An antibody Fv against a Bacillus DUF2750 domain-containing protein

The target is a DUF2750 domain-containing protein from an unclassified Bacillus.

Target sequence: MNKKENEAIINQEPHIRYEYFVKKVCECEEVWILFKDSSAAIVDADGNTRFPFFPEKESAETFAVGSEFRAESIDMDNFINGWLKQMKIDGIKPSIFPNGKNMTIVEVDVLLRDLKKELESN

Starting Fv, numbered sequentially along each chain: VH: EVQLQESGPGLVQPSQSLSITCTVSGFILSLLDIHWVRQSPGKGLEWLGVIWSNENTDYNAAFISRLSISKDNSKSQVFFKMNSLQTNDTAIYFCVRAQFLLGHLPYWGQGTLVTVSA VL: DVLMTQTPLSLPVSLGDQASISCRSSQTVLDSDGNNFLEWYLQKPGQSPKLLIYKGKYRASGVPDRFSGSGSGTDFTLKISRVEAADLGVYYCFQSLKIPYTFGGGTKLEIK

This is the structural model for those sequences.
Amino acid sequence: MNKKENEAIINQEPHIRYEYFVKKVCECEEVWILFKDSSAAIVDADGNTRFPFFPEKESAETFAVGSEFRAESIDMDNFINGWLKQMKIDGIKPSIFPNGKNMTIVEVDVLLRDLKKELESN
Amino acid sequence: EVQLQESGPGLVQPSQSLSITCTVSGFILSLLDIHWVRQSPGKGLEWLGVIWSNENTDYNAAFISRLSISKDNSKSQVFFKMNSLQTNDTAIYFCVRAQFLLGHLPYWGQGTLVTVSA
Amino acid sequence: DVLMTQTPLSLPVSLGDQASISCRSSQTVLDSDGNNFLEWYLQKPGQSPKLLIYKGKYRASGVPDRFSGSGSGTDFTLKISRVEAADLGVYYCFQSLKIPYTFGGGTKLEIK
């Protein structure tokens, strides 16, 4: 992973990081999460729990610095047909590429649409 | 619409085994943890055990020698078996689905009453 | 086992009153990441328990904001700012940090 590129993208505005996420996860066919034992990391957004997702291992590790959470990858099929589907059932919105200051909170259906569009453009 | 439905025998004689099937719908069972809880007048609410999404189990030590939990993801069913029932095992038995990866218990079945008659 | 002790056992109120229920655990339910594995449930007669609060302070989906949870470690409080008839029943605290997970003995909220 290019550390200089990672530091540059982390400091971009949330909508730029969101677009980067969609492109990168479709390119690499994997999504990165933070895990400790059997528990996924959460972020608190205005009293609501969200699951954070990252485009690359280094981005997830940078967010988790100083914690016991480790970066793990989910393949795109499990992300789309497992995690996102189950999150929609449970009413949990994804937090896309948080950087400690801000994040994009997105409806599951919106994220699925954007991923489908990116996959079709290739 | 997450749904869990327990189906059990109703009446069991002492020393016999209890089998309860929890039939689920509205979620992906292979991603979720299913807990078992019972409620009795003498003991209130008691957590009995869990089958994790990966099919590993953890049991309350008080029941571990006689309790077995398993599941069949393709049939959307979770199976609860407890051996050597006594009259103090009379209770309402619940299957309970945890919130995805958060561990708290928002989704309860309606419960099935099991009476162990002397 | 982690013993969960609720007080009071019975809490008579008038509608519109504030109600406060205490839960104490014999061991901390706070994990190394600062999360309290403490939940509150309401059970109405003939019904399954309904989740109200998780991780000590977050309201479950559909739970009105007159319910609030507070506390950390071993001491927790559930508050109801304006009791309504729909709030009557038995309240249970529950810890899910250490197996076996354990419930409190319950607090019955009832009309004076």
């Amino acid at each position: 992973m290019n550390k200089k590129e990672n530091e540059a993208i982390i400091n971009q505005e949330p909508h730029i990081r969101y677009e980067y996420f969609v492109k990168k996860v479709c390119e690499c066919e994997e999504v990165w999460i933070l895990f400790k034992d059997s528990s996924a990391a959460i972020v608190d957004a205005d009293g609501n729990t969200r699951f954070p997702f990252f485009p690359e291992k280094e981005s997830a590790e940078t967010f988790a610095v100083g914690s016991e959470f480790r970066a793990e990858s989910i393949d795109m099929d499990n992300f789309i047909n497992g995690w996102l589907k189950q999150m929609k059932i449970d009413g949990i919105k994804p937090s896309i590429f948080p950087n400690g200051k801000n994040m994009t909170i997105v409806e599951v259906d919106v994220l699925l649409r954007d991923l489908k569009k990116e996959l079709e453009s290739n | 619409e997450v749904q869990l439905q327990e189906s059990g025998p109703g009446l069991v004689q002492p020393s016999q085994s209890l089998s309860i099937t929890c039939t689920v719908s509205g979620f992906i069972l292979s991603l979720l943890d299913i807990h078992w809880v019972r409620q009795s007048p003498g003991k209130g609410l008691e957590w009995l055990g869990v089958i994790w999404s990966n099919e590993n189990t953890d049991y309350n030590a008080a029941f571990i020698s006689r309790l077995s939990i398993s599941k069949d993801n393709s049939k959307s069913q979770v199976f609860f078996k407890m051996n050597s029932l006594q009259t103090n095992d009379t209770a309402i038995y619940f299957c309970v689905r945890a919130q995805f990866l958060l561990g708290h218990l928002p989704y309860w079945g309606q419960g099935t009453l099991v009476t162990v008659s002397a | 086992d982690v013993l969960m002790t609720q007080t009071p056992l019975s809490l008579p109120v008038s509608l519109g009153d504030q109600a406060s229920i205490s839960c104490r655990s014999s061991q901390t339910v706070l994990d190394s990441d600062g999360n309290n594995f403490l939940e509150w449930y309401l059970q109405k007669p003939g019904q399954s328990p309904k989740l109200l609060i998780y991780k000590g302070k977050y309201r479950a989906s559909g739970v009105p904001d007159r319910f609030s949870g507070s506390g950390s470690g071993t001491d927790f409080t559930l508050k109801i700012s304006r009791v309504e008839a729909a709030d009557l029943g038995v309240y249970y605290c529950f810890q899910s940090l250490k197996i076996p997970y354990t419930f409190g003995g319950g607090t019955k909220l009832e009309i004076k």

All structures and binding effects here are computed, not measured, and may be mistaken.

The first step mutates light-chain asparagine 35 to aspartate in CDR-L1, where the asparagine has no lasting contact with the target. The predicted call is that binding is about unchanged. The aspartate finds no partner either, which probably explains why its charge matters little, although light-chain Tyr58 stops resting against target Asp44. The starting design remains the incumbent.

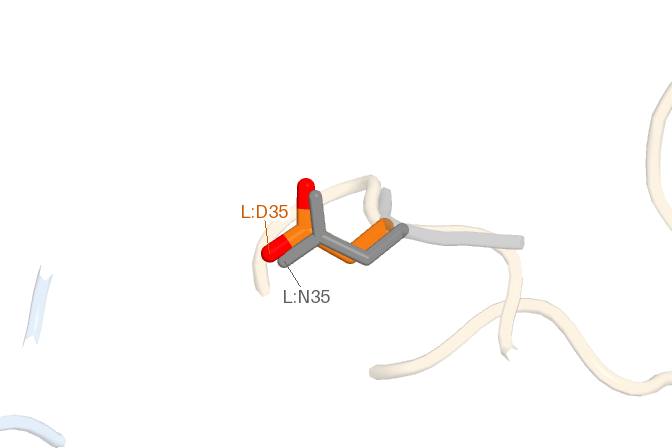
Light-chain asparagine 35 to aspartate, with the old side chain gray and the new one orange; target residues, blue in close-ups, are too distant to appear here. Each close-up shows one of several predicted models, with close polar atoms joined by dashes; the text counts only contacts that most of the models share.

The next step changes heavy-chain glutamine 99 to glycine in CDR-H3. The glutamine lies against target Asp90 and Ile92 and hydrogen-bonds to the Asp90 backbone. The Fv carrying this mutation is predicted to far outperform the incumbent, and replaces it. Glycine makes no steady contact, but the pose shifts: heavy-chain Asp33 hydrogen-bonds to target Ser38, and heavy-chain Trp52 and Ser53 engage target Asp37. Heavy-chain Phe100 and Leu101 give up some contacts. Removing the side chain plausibly frees the loop and lets the antibody settle against this target loop.

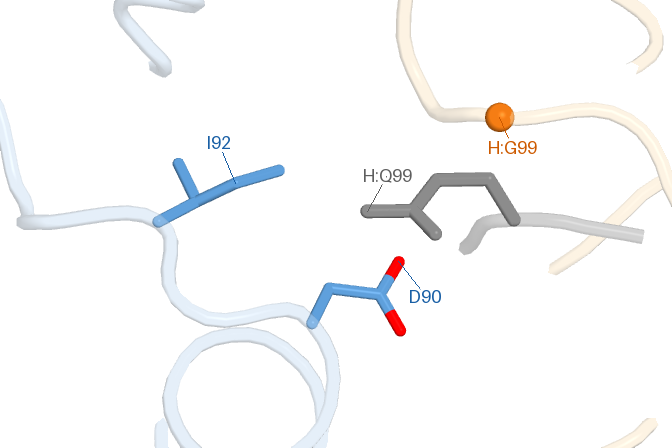
Heavy-chain glutamine 99 to glycine, with target Asp90 and Ile92.

Two CDR-H3 mutations follow together, heavy-chain leucine 101 to glycine and histidine 104 to phenylalanine. The leucine touches target Ala41, Ile42, Val43 and Thr49, while the histidine has no regular partner. Relative to the incumbent, the pair makes a better predicted binder, and both mutations are carried forward. Gly101 forms a backbone-to-backbone hydrogen bond with target Ala41, and Phe104 stays out of steady contact. Heavy-chain Phe100 regains target Met87, Leu102 reaches target Ala41, and Ser53 adds a backbone bond to target Asp37. Glycine may let the main chains approach, though this step cannot divide the credit.

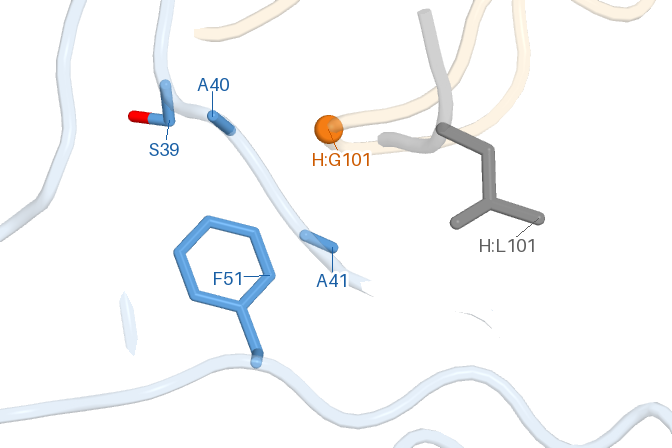
Heavy-chain leucine 101 to glycine, the old binder laid onto the new pose, with target Ser39, Ala40, Ala41 and Phe51.

Heavy-chain aspartate 33 to valine in CDR-H1 comes with asparagine 54 to aspartate in CDR-H2. Asp33 bonds to target Ser38, while Asn54 touches target Phe35 and hydrogen-bonds to target Asp37. With both swapped in, the Fv ends up a far weaker predicted binder. No reliable pose emerges. Valine cannot keep the side-chain hydrogen bond, and the new aspartate would face a like charge, so either could be responsible.

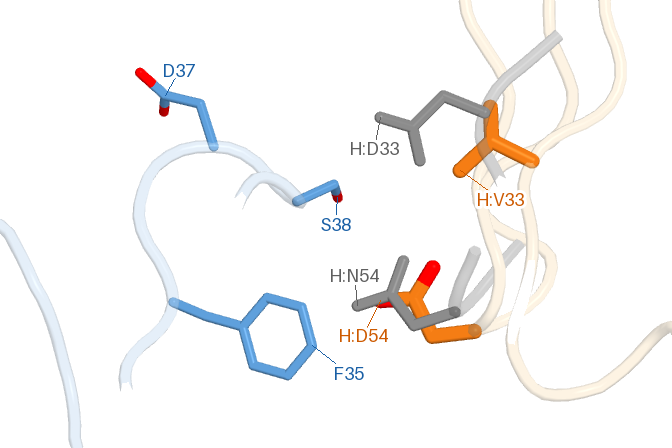
Heavy-chain asparagine 54 to aspartate and aspartate 33 to valine, with target Phe35, Asp37 and Ser38.

Another step pairs heavy-chain isoleucine 28 to leucine in CDR-H1 with tryptophan 52 to glutamine in CDR-H2. The isoleucine sits on Gly82 and Lys85 of a target helix, its backbone bonded to Gln86, and the tryptophan covers target Asp37. The prediction is greatly reduced binding. The Fv cannot be placed with confidence, so altered branching at the helix and loss of the broad ring both remain possible causes.

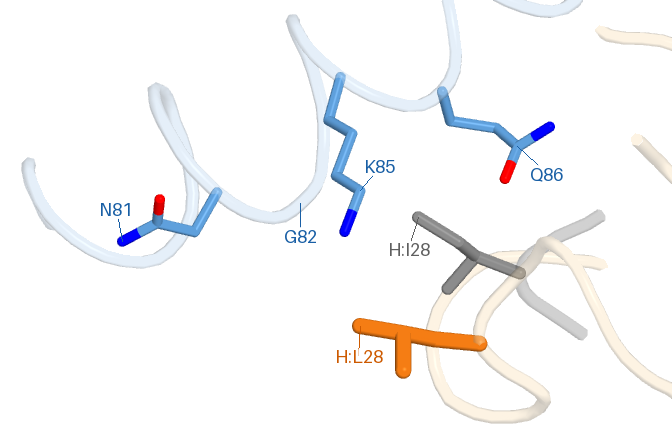
Heavy-chain isoleucine 28 to leucine, with target Asn81, Gly82, Lys85 and Gln86.

In CDR-H3, heavy-chain arginine 97 to leucine accompanies phenylalanine 104 to tyrosine. The arginine forms a salt bridge with target Asp90; the phenylalanine has no persistent contact. This variant is predicted to underperform the incumbent by a wide margin. Its pose is uncertain. Losing the charge pair is the readiest explanation, but the tyrosine may contribute.

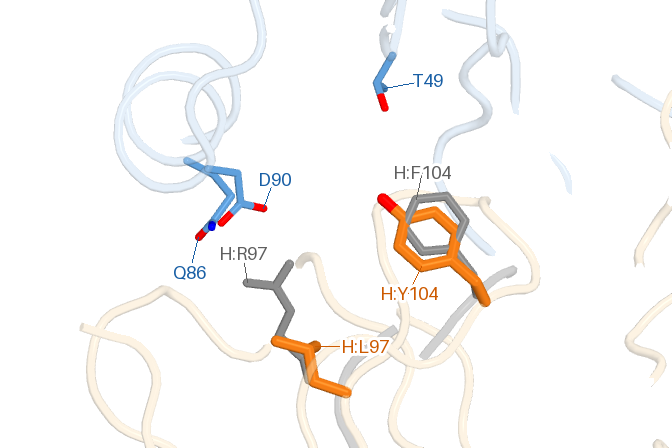
Heavy-chain phenylalanine 104 to tyrosine and arginine 97 to leucine, laid onto the earlier pose, with target Thr49, Gln86 and Asp90.

Next come heavy-chain leucine 32 to aspartate in CDR-H1 and leucine 102 to isoleucine in CDR-H3. The first leucine leans on target Gln86, the second on target Ala41, Val43 and Thr49. Against the incumbent, these mutations make a much poorer predicted binder. Without a trustworthy pose, the cause is open: a charge may be costly at a packing site, and beta branching may fit the target strands badly.

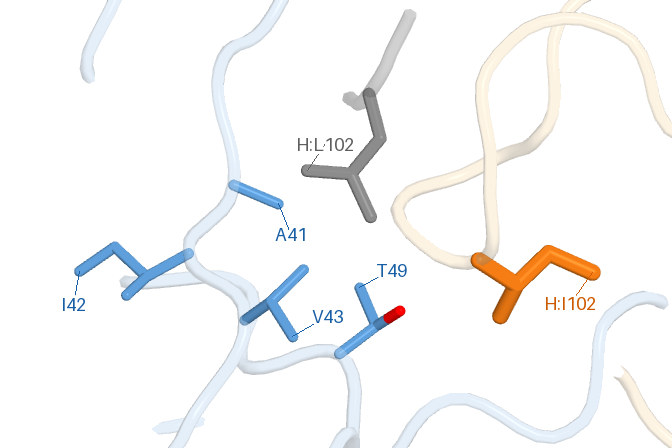
Heavy-chain leucine 102 to isoleucine, laid onto the earlier pose, with target Ala41, Ile42, Val43 and Thr49.

Heavy-chain tryptophan 52 to lysine, made alone, replaces the ring lying on target Asp37. The Fv ends up far weaker in predicted binding. Lysine only grazes target Ser38, and heavy-chain Asp33 and Ser53 lose their hydrogen bonds to that loop. Gains elsewhere, including salt bridges from light-chain Asp31 and Asp33 to target Lys36, do not compensate. The ring's shape seems to matter more here than a complementary charge.

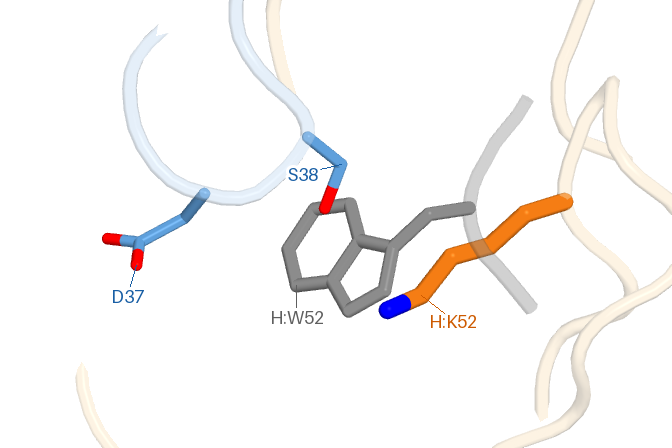
Heavy-chain tryptophan 52 to lysine, with target Asp37 and Ser38.

The following step combines heavy-chain phenylalanine 100 to tyrosine with phenylalanine 104 to histidine. Phe100 nestles among target Phe51, Trp83, Gln86, Met87 and Ile92, whereas Phe104 has no steady partner. The predicted call is a large loss of binding. Tyrosine keeps most of those neighbors and hydrogen-bonds to target Asp90, and His104 remains unengaged. Heavy-chain Ile28 and Ser53 lose contacts. The hydroxyl may disturb the fit in a largely nonpolar pocket, although its effect is not isolated.

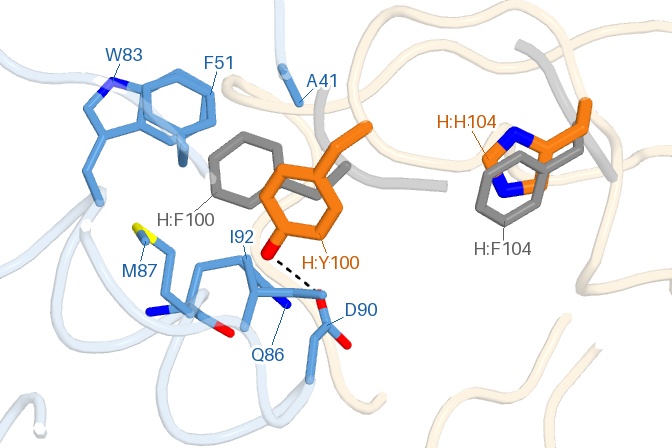
Heavy-chain phenylalanine 100 to tyrosine and phenylalanine 104 to histidine, with target residues including Phe51, Trp83, Met87 and Asp90.

Heavy-chain phenylalanine 100 to histidine changes only the ring in that pocket. The resulting Fv falls far short of the incumbent in modelled binding. Histidine bonds to target Ser39 and keeps Phe51, but no longer meets Trp83, Gln86, Met87 or Ile92. A smaller, polar ring apparently cannot replace the hydrophobic packing.

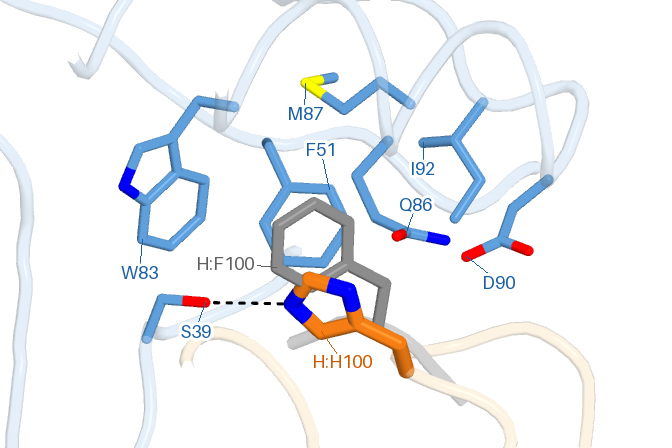
Heavy-chain phenylalanine 100 to histidine, with target residues including Ser39, Phe51, Trp83 and Met87.

Heavy-chain leucine 31 to isoleucine in CDR-H1 is then joined by arginine 97 to tyrosine. The leucine contacts target Gly82 and Trp83, and the arginine pairs with target Asp90. Relative to the incumbent, the Fv is expected to be a much poorer binder. No dependable pose is found. Both variants lacking Arg97 fare badly, which suggests the salt bridge matters, but each carries a second mutation.

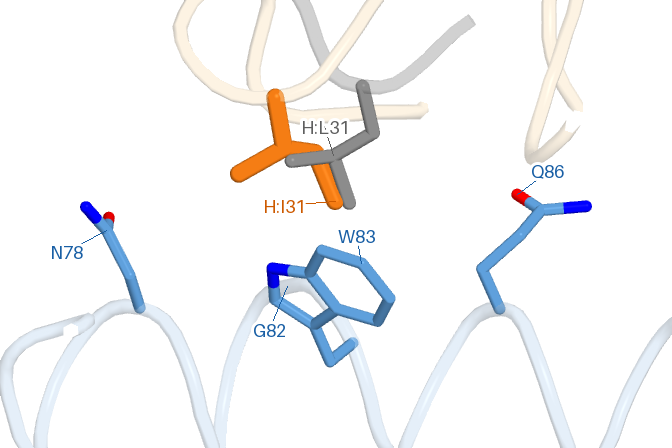
Heavy-chain leucine 31 to isoleucine, with target Asn78, Gly82, Trp83 and Gln86.

Heavy-chain leucine 32 to phenylalanine enlarges the side chain resting on target Gln86. With this swap, the Fv ends up a weaker predicted binder. The ring still meets Gln86, while heavy-chain Ile28 loses target Lys85. The extra bulk gains no partner and may nudge CDR-H1 away from the helix.

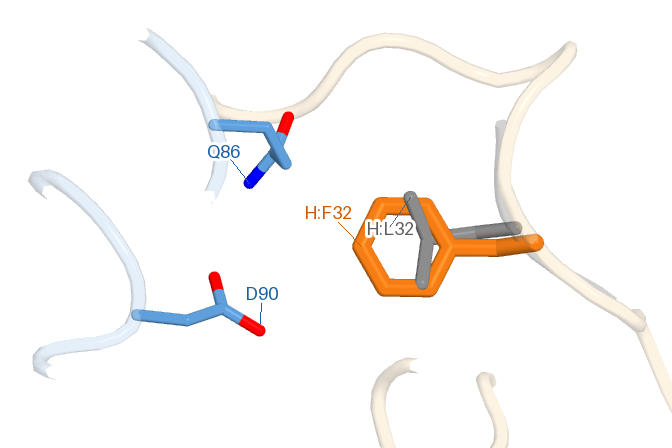
Heavy-chain leucine 32 to phenylalanine, with target Gln86 and Asp90.

Heavy-chain aspartate 33 to glutamine is tried with asparagine 56 to aspartate in CDR-H2. The original residues hydrogen-bond to target Ser38 and Asp37, respectively. The prediction is sharply reduced binding. The pose is unresolved; glutamine may be too long for its site, and the new aspartate may repel target Asp37.

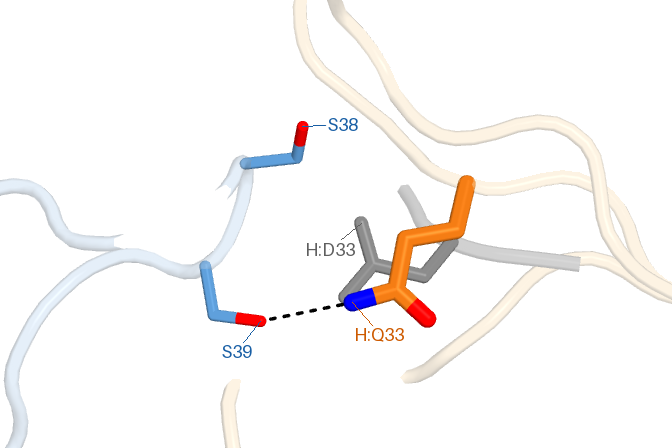
Heavy-chain aspartate 33 to glutamine, with target Ser38 and Ser39.

Heavy-chain aspartate 33 to alanine, on its own, trims the side chain bonded to target Ser38. This Fv is predicted to underperform the incumbent greatly. It has no convincing pose, but the single mutation shows that the position matters, probably because the carboxylate helps anchor the target loop.

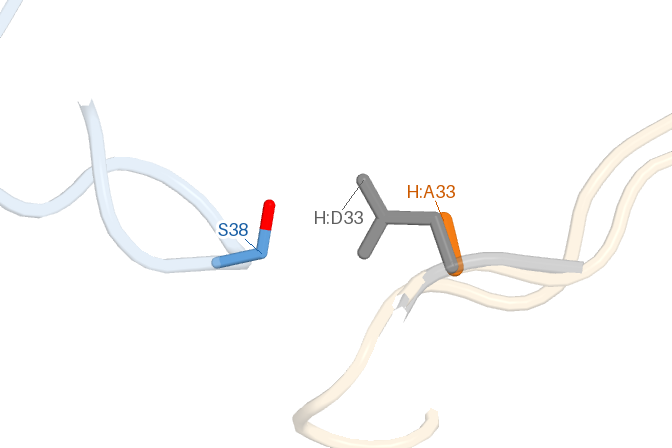
Heavy-chain aspartate 33 to alanine, laid onto the earlier pose, with target Ser38.

Heavy-chain glycine 101 to aspartate adds a side chain where the backbone bonds to target Ala41. Compared with the incumbent, this makes a far poorer predicted binder. Aspartate touches target Thr49, but the backbone bond disappears, and heavy-chain Ser53 and Asn56 lose contacts with target Asp37. The side chain likely obstructs the close approach of the main chains.

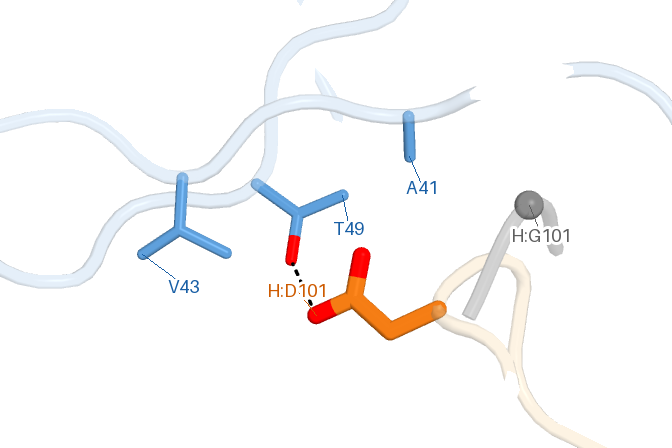
Heavy-chain glycine 101 to aspartate, the old binder laid onto the new pose, with target Ala41, Val43 and Thr49.

Heavy-chain glycine 101 to leucine restores the starting residue at the same site beside target Ala41. Predicted binding ends up far weaker. The pose shifts, and leucine returns to its starting partners, target Phe35, Ala40, Phe51 and Trp83, while heavy-chain Trp52 and Ser53 lose their hold on target Asp37. Since a charged and a nonpolar replacement both fare badly, glycine's advantage seems to be its lack of a side chain.

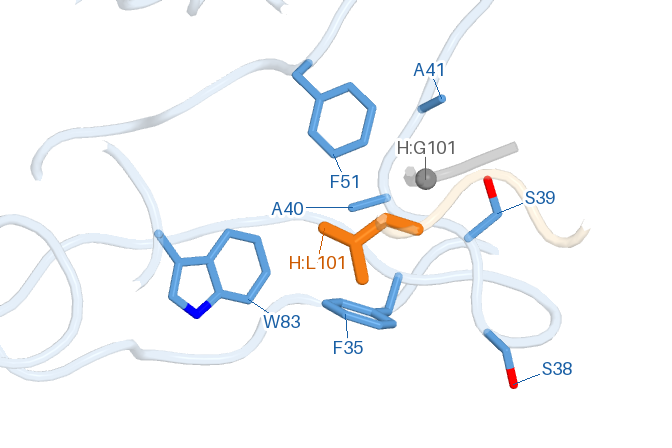
Heavy-chain glycine 101 to leucine, with target residues including Phe35, Ala40, Phe51 and Trp83.

Heavy-chain phenylalanine 100 to histidine now accompanies light-chain tyrosine 58 to aspartate in CDR-L2. The phenylalanine fills the pocket by target Trp83. The tyrosine lies along target Val43, Ala45, Asp46 and Gly47 and bonds to the backbone of Asp44 and Ala45. The variant trails far behind the incumbent in predicted binding. No credible pose results. Aspartate may clash in charge with this acidic stretch, but the histidine alone already causes a large loss.

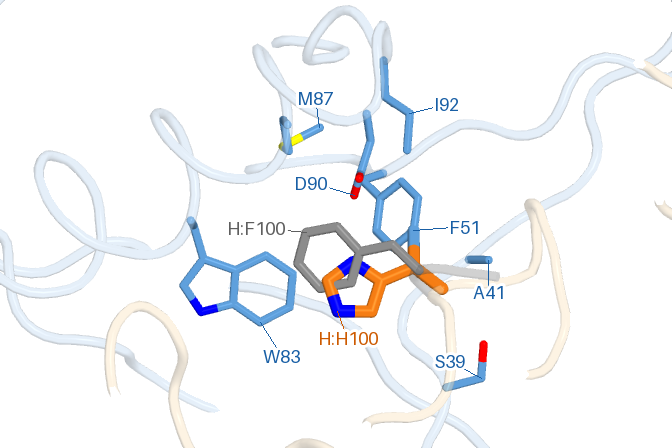
Heavy-chain phenylalanine 100 to histidine, with target residues including Ala41, Phe51, Trp83 and Ile92.

The best design overall carries heavy-chain glutamine 99 to glycine, leucine 101 to glycine and histidine 104 to phenylalanine. It is predicted to bind far better than the start, with a confidently modelled interface.

Its sequence: VH: EVQLQESGPGLVQPSQSLSITCTVSGFILSLLDIHWVRQSPGKGLEWLGVIWSNENTDYNAAFISRLSISKDNSKSQVFFKMNSLQTNDTAIYFCVRAGFGLGFLPYWGQGTLVTVSA VL: DVLMTQTPLSLPVSLGDQASISCRSSQTVLDSDGNNFLEWYLQKPGQSPKLLIYKGKYRASGVPDRFSGSGSGTDFTLKISRVEAADLGVYYCFQSLKIPYTFGGGTKLEIK

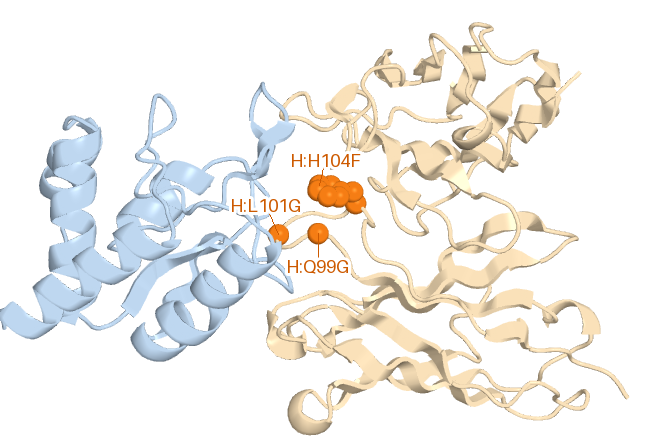
The whole final complex, target pale blue and binder pale orange, with side chains that differ from the start as orange spheres.

The predictions favor a CDR-H3 with glycine at heavy-chain positions 99 and 101, apparently allowing a backbone bond to target Ala41, and phenylalanine between them to fill the pocket of target Phe51, Trp83, Met87 and Ile92. At the target's Asp37 and Ser38 loop, they favor the carboxylate of heavy-chain Asp33 and the broad ring of Trp52. Against target Gln86, leucine is preferred to phenylalanine at heavy-chain position 32.

Paired mutations give less certain support for heavy-chain Arg97 opposite target Asp90, neutral amides at heavy-chain positions 54 and 56, aliphatic packing by heavy-chain Ile28, Leu31 and Leu102, and light-chain Tyr58. The contribution of heavy-chain Phe104 is unresolved. The changes to avoid are a side chain at heavy-chain position 101, a more polar ring at 100, loss of Asp33 or Trp52 and, tentatively, new negative charge near target Asp37.